Mutating a minibinder against acyl-CoA thioesterase

The target is acyl-CoA thioesterase: MTPRQLELPRTRIPDLPLVDFTVQVEVQAMHINEAHHLAFTAIPVMLDQVRKAWFARHGMDEQHLDGAGVIVADLQAQYQSEAHLGETLRVDMMVADVGQRSCQLLYRVAESASGRMVARARTALVFFDYRNKQAVPVPACVLGLLGSTPE

The starting binder, the first template, is: SDYEYEVFPVEPPENGDYKYFLVRMRKSPSDKNPTYTVLIFPKNPPPESLETIKKYEKEFGGIDFLGYFS

The two are predicted to dock like this:
């Protein structure tokens, strides 16, 4: 619990004290703007996919979490360097600041071969029961993921 | 604060339910290495999002983000 209490959001996104999930993502043409740089919207798109992949790795669908679904309350992406077509990015993710009905995801995006920091990001999730139209406690299936150490 | 902040509303790549903001942070107008942050909020922010928006207004030099939602 203590390593996960980062008191987010912040203007400067902190380093991840631990990593719950890692995936590699290739920079593709759809991520590149006309100036041949990573588009400012590319990281949010990649992170949406990374979050869904994290749930899917555990056989979970983010819209069917013990009768609840995920709502994205906001996203913050802080860019630190450029990325180029064909580079491979390592995306590290952790769950932080678990509240009663919410949590945050913290990300670190680096170029895989060199370790060059590309971006840091944060998103806030609220767990929601669409049937009753109200926020609900963080599902037990999600809490169960946080005690595990990846092998 | 010691930084200059400027906000630019940005067209989202898809889905019209969110607002995107690009925030540039510079130490001075001549800073050749500004920091860019993308912020994304629901168009109709629930209370949790409103709390975050207000915090960002303070932390990003008093930018009136709430003004984009009225």
């Amino acid at each position: 619990m203590t390593p996960r209490q980062l008191e987010l959001p912040r203007t400067r996104i902190p380093d991840l004290p631990l990593v719950d999930f890692t995936v590699q993502v290739e920079v593709q043409a759809m991520h590149i703007n006309e100036a041949h740089h990573l588009a400012f919207t590319a990281i949010p798109v990649m992170l949406d996919q990374v979050r869904k992949a994290w749930f899917a790795r555990h056989g979970m669908d983010e819209q069917h979490l013990d009768g609840a679904g995920v709502i994205v309350a906001d996203l913050q992406a802080q860019y630190q360097s450029e990325a180029h077509l064909g580079e491979t990015l390592r995306v590290d993710m952790m769950v932080a600041d678990v509240g009663q009905r919410s949590c945050q995801l913290l990300y670190r995006v680096a170029e895989s071969a060199s370790g060059r920091m590309v971006a840091r990001a944060r998103t806030a999730l609220v767990f929601f029961d669409y049937r009753n139209k109200q926020a609900v406690p963080v599902p037990a299936c999600v809490l169960g993921l946080l005690g595990s150490t990846p092998e | 604060s010691d930084y200059e902040y400027e906000v630019f509303p940005v067209e989202p790549p898809e889905n019209g339910d969110y607002k995107y903001f690009l925030v540039r942070m510079r130490k001075s107008p001549s800073d050749k290495n500004p920091t860019y942050t993308v912020l994304i909020f629901p168009k109709n922010p629930p209370p949790e999002s409103l709390e975050t928006i207000k915090k960002y207004e303070k932390e990003f030099g008093g930018i009136d983000f709430l003004g984009y939602f009225s």

All structures and binding effects here are computed, not measured, and may be mistaken.

How does binding shift, if at all, with the binder mutations Y to F at position 18, P to S at 42 and E to M at 48?

Result: Predicted binding shifts sharply downward. In the template, Y18 grazes target V72, P42 rests on target A73, and E48 meets target V126. The candidate cannot be placed reliably on the target, and no single mutation can be blamed.

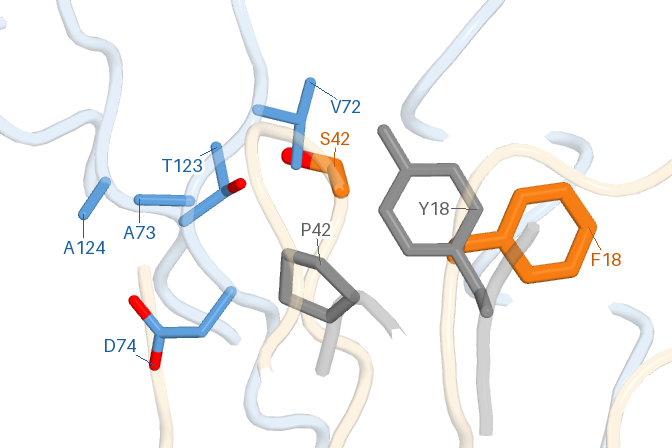
Y to F at 18 and P to S at 42 on the template's pose, old side chains gray and new orange, with target V72, A73 and D74 in blue. Each close-up shows one of several predicted models, with close polar atoms joined by dashes; the text follows the consensus of the predictions, so the two can differ.

Does E to N at position 11 enhance affinity over the template?

Result: No, predicted affinity is greatly diminished, with no dependable binding arrangement. The binder's loop residue E11 only brushes target T41, so its contacts do not explain the loss.

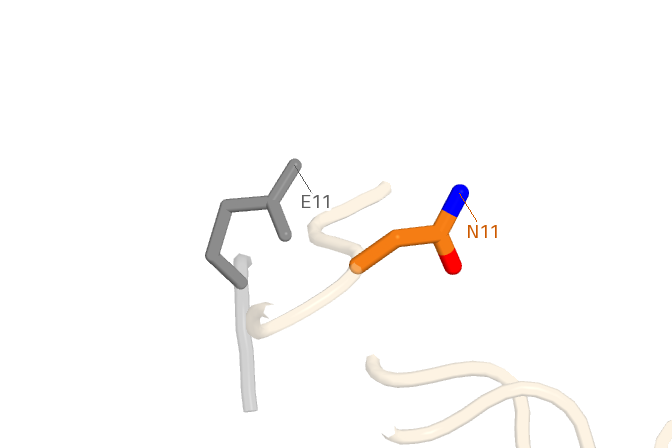
E to N at 11, with no target residue close enough to draw.

With L to Y at position 39, Y to E at 56 and E to Y at 59, does the candidate bind more tightly or more loosely?

Result: Far more loosely, by prediction, and its placement is uncertain. Template L39 touches target Q76, Y56 hydrogen-bonds to target Q76 and R122, and E59 hydrogen-bonds to target T11. Disrupting these bonds may contribute.

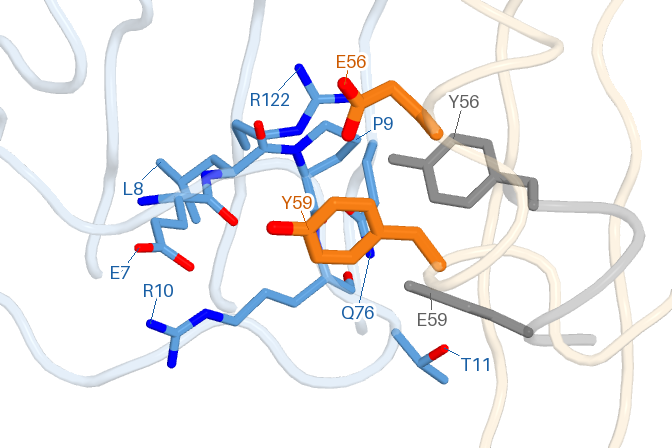
Y to E at 56 and E to Y at 59 on the template's pose, near target T11, Q76 and R122.

Do Y to L at position 36, V to I at 38 and E to H at 48 undermine what the template does well?

Result: Yes, predicted binding weakens, and no clear pose emerges. Template Y36 and V38 pair with the backbone of target Y79 and A77 while covering target F40, and E48 touches target V126. Either patch could be disturbed.

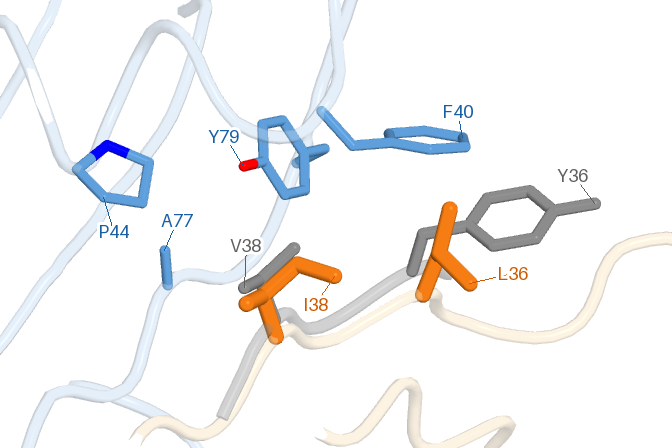
Y to L at 36 and V to I at 38, near target F40, A77 and Y79.

Would L to W at position 22, T to V at 37 and Y to K at 56 tighten or loosen the grip?

Result: They loosen the predicted grip greatly, leaving the pose unresolved. Tryptophan may crowd target F40, where binder L22 sits, and lysine would replace a hydrogen-bonding ring with positive charge near target R122. Binder T37 has little contact to lose.

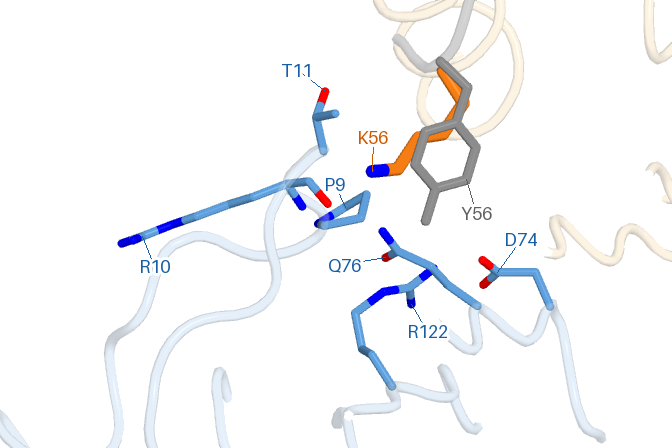
Y to K at 56 on the template's pose, near target D74, Q76 and R122.

How does binding shift, if at all, with T to I at position 52?

Result: Predicted binding shifts sharply upward, and this candidate becomes the template. Both side chains reach from the binder's first helix to target D74, but isoleucine is larger, nonpolar and better suited to a helix. It may seat the binder more snugly, since binder T37, S49 and Y56 gain packing against target Q76, A73 and D74, respectively.

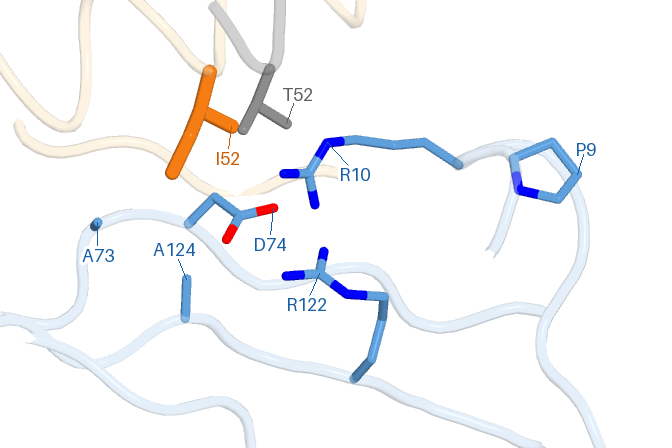
T to I at 52, near target R10, A73 and D74.

Do T to L at position 37, V to I at 38 and K to E at 55 enhance affinity?

Result: Yes, predicted affinity is enhanced, and all three enter the template. Binder K55 sits near the similarly charged target R10, whereas E55 forms a salt bridge with it. Binder L37 reaches target Q78 as well as Q76, and I38 keeps valine's contacts. The charge reversal plausibly helps, but its effect is not isolated.

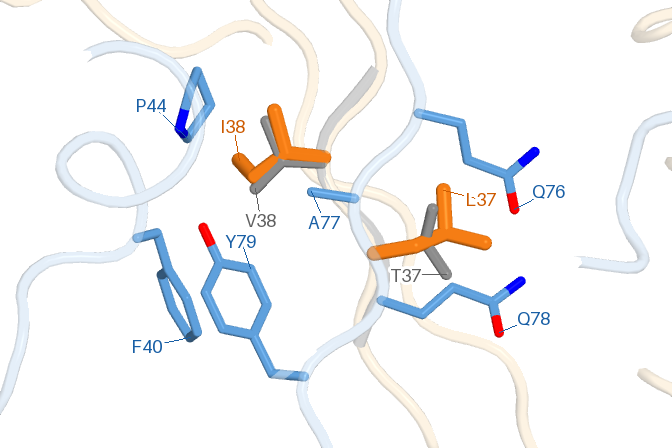
T to L at 37 and V to I at 38, near target F40, Q76 and Q78.

With L to S at position 66, does the candidate bind more tightly or more loosely?

Result: Neither; it is predicted to bind about as well, and the template keeps L66. This site in the binder's second helix makes no lasting target contact with either side chain.

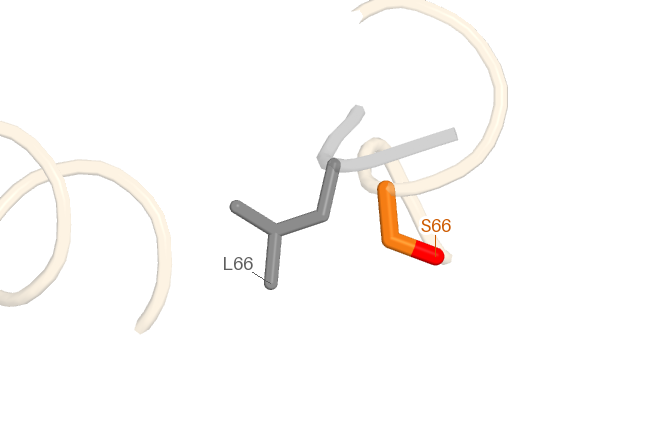
L to S at 66, with no target residue close enough to draw.

Do I to L at position 38, E to L at 55 and Y to F at 56 undermine what the template does well?

Result: Yes, predicted binding suffers badly, with no trustworthy pose. Binder L55 cannot form the salt bridge to target R10, and F56 lacks the hydroxyl for bonding to target D74 and Q76. These losses may matter, as may the altered shape of binder residue 38 against target F40.

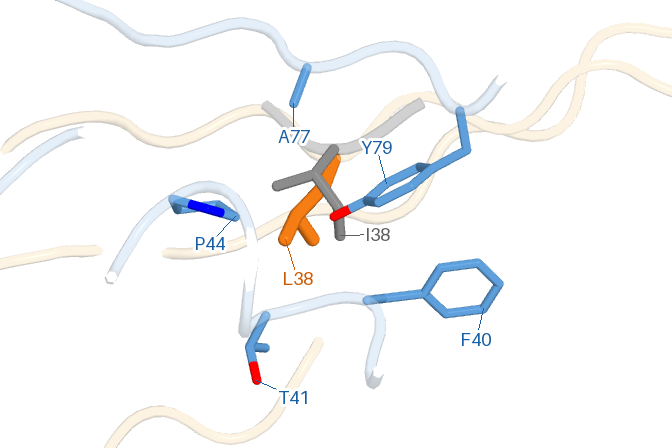
I to L at 38 on the template's pose, near target F40 and Y79.

Would Y to H at position 20, I to W at 40 and F to R at 41 tighten or loosen the grip?

Result: They loosen the predicted grip greatly, and placement becomes unreliable. Template Y20 lies against target T41 and P44, I40 against target P44 and L75, and F41 against target D74. Tryptophan may be too bulky, and the other mutations put more polar groups into packed sites.

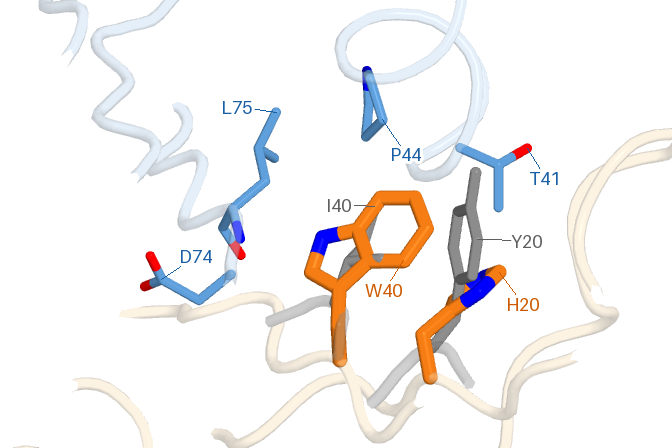
Y to H at 20 and I to W at 40 on the template's pose, near target T41, P44 and L75.

How does binding shift, if at all, with V to Q at position 10, L to Y at 37 and I to M at 38?

Result: Predicted binding shifts upward, and all three join the template. Binder Y37 still covers target Q76 and Q78, M38 still meets target F40 and Y79, and E55 gains packing against target R10. Binder position 10 has no steady contact before or after. A broad ring and a flexible methionine may fit the same surfaces better, though neither is tested alone.

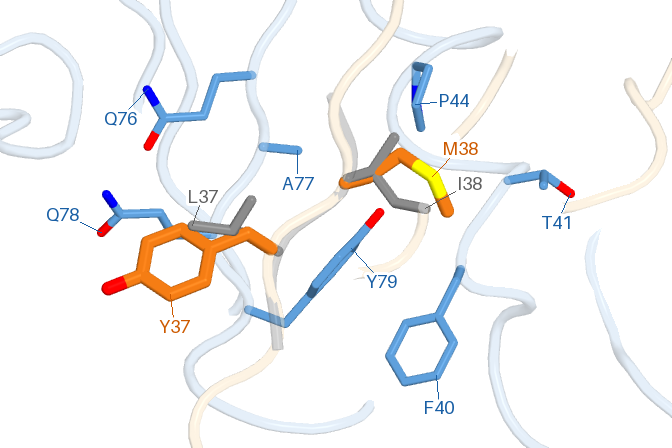
L to Y at 37 and I to M at 38, near target F40, Q76, Q78 and Y79.

Does E to L at position 59 enhance affinity over the template?

Result: No, predicted affinity is greatly diminished, and the pose is uncertain. Binder E59 nestles against target P9 and T11 and hydrogen-bonds to the latter. Leucine's side chain cannot make that bond, a likely reason for the loss.

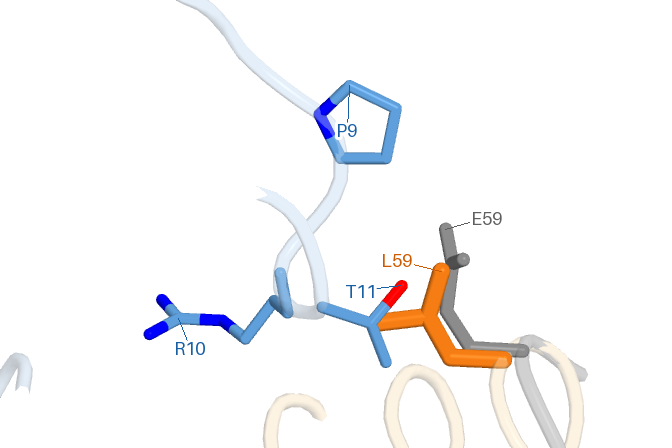
E to L at 59 on the template's pose, near target P9 and T11.

With E to Y at position 59, does the candidate bind more tightly or more loosely?

Result: Far more loosely in the prediction, again without a settled pose. Tyrosine can hydrogen-bond, so the target loop around T11 seems to need something more specific, perhaps glutamate's size or charge.

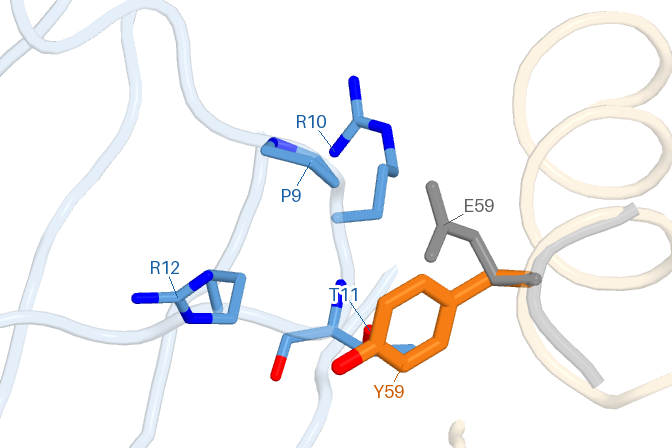
E to Y at 59 on the template's pose, near target R10, T11 and R12.

Do E to D at position 11, E to W at 48 and Y to R at 56 undermine what the template does well?

Result: Yes, predicted binding falls steeply despite some new contacts. Binder W48 adds target I71 alongside V126, and R56 forms a salt bridge with target D74. However, R56 gives up tyrosine's bond to target Q76 and approaches the positive target R122. Binder D11 makes no steady contact, while P13 and Y20 lose their packing on target T41. These costs may outweigh the gains.

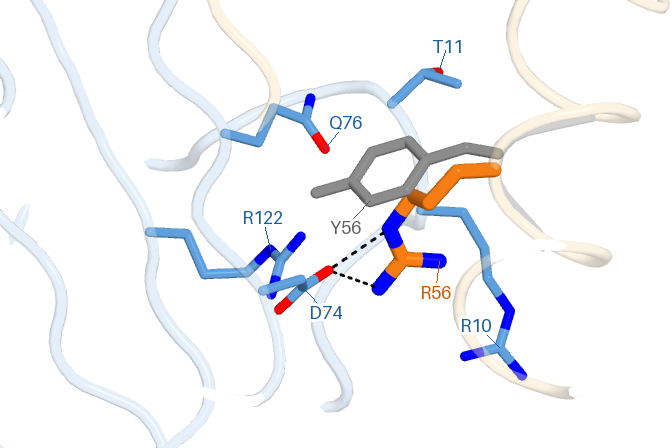
Y to R at 56, near target D74, Q76 and R122.

Would Y to V at position 36, L to Q at 39 and I to W at 40 tighten or loosen the grip?

Result: They loosen the predicted grip greatly, leaving no reliable arrangement. Template Y36 and I40 make backbone hydrogen bonds with target Y79 and L75, and L39 touches target Q76. Reshaping these side chains may spoil the packing that supports this strand pairing.

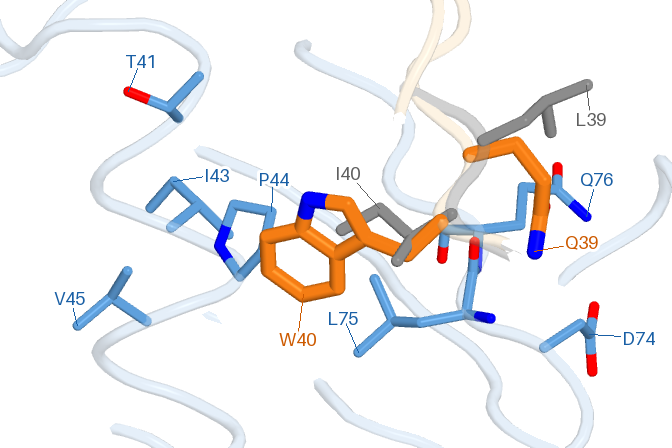
L to Q at 39 and I to W at 40 on the template's pose, near target P44, L75 and Q76.

How does binding shift, if at all, with L to A at position 22, I to R at 52 and Y to K at 56?

Result: Predicted binding shifts sharply downward, and the binder adopts another pose. Its A22 leaves target F40, while R52 and K56 abandon target R10 and D74, possibly repelled by nearby arginines. Binder R52 instead forms a salt bridge with target E26 and touches Q28, apparently a poor substitute.

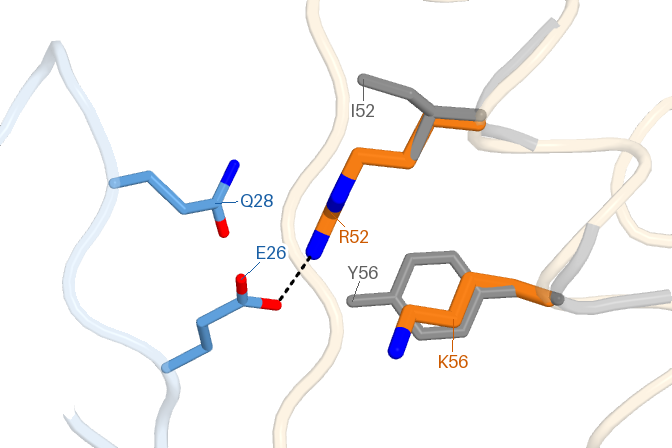
I to R at 52 and Y to K at 56, with the template laid onto the new pose, near target E26 and Q28.

The best design overall is the eleventh candidate, predicted to bind far better than the start. It carries V to Q at 10, T to Y at 37, V to M at 38, T to I at 52 and K to E at 55: SDYEYEVFPQEPPENGDYKYFLVRMRKSPSDKNPTYYMLIFPKNPPPESLEIIKEYEKEFGGIDFLGYFS

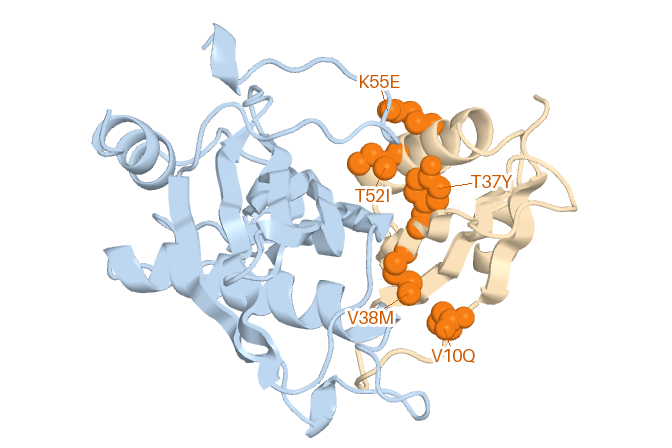
The final complex, target pale blue and binder pale orange, with side chains that differ from the start as orange spheres.

Against this target, the predictions favor a binder strand whose residues 36, 38 and 40 pair with the backbone of target Y79, A77 and L75. Aromatic and nonpolar side chains support it: binder L22, Y36 and M38 around target F40, Y20 and I40 on target P44, and Y37 across target Q76 and Q78.

On the binder's first helix, they favor isoleucine at 52, the only gain traced to one mutation, and glutamate at 59 beside target T11, where leucine and tyrosine both fare poorly. Combined mutations also suggest a negative charge at 55 facing target R10, and tyrosine at 56 bonding to target D74 and Q76. On the same less direct evidence, the predictions argue against replacing binder Y56, adding positive charge near target R10 and R122, or putting tryptophan at binder positions 22 and 40.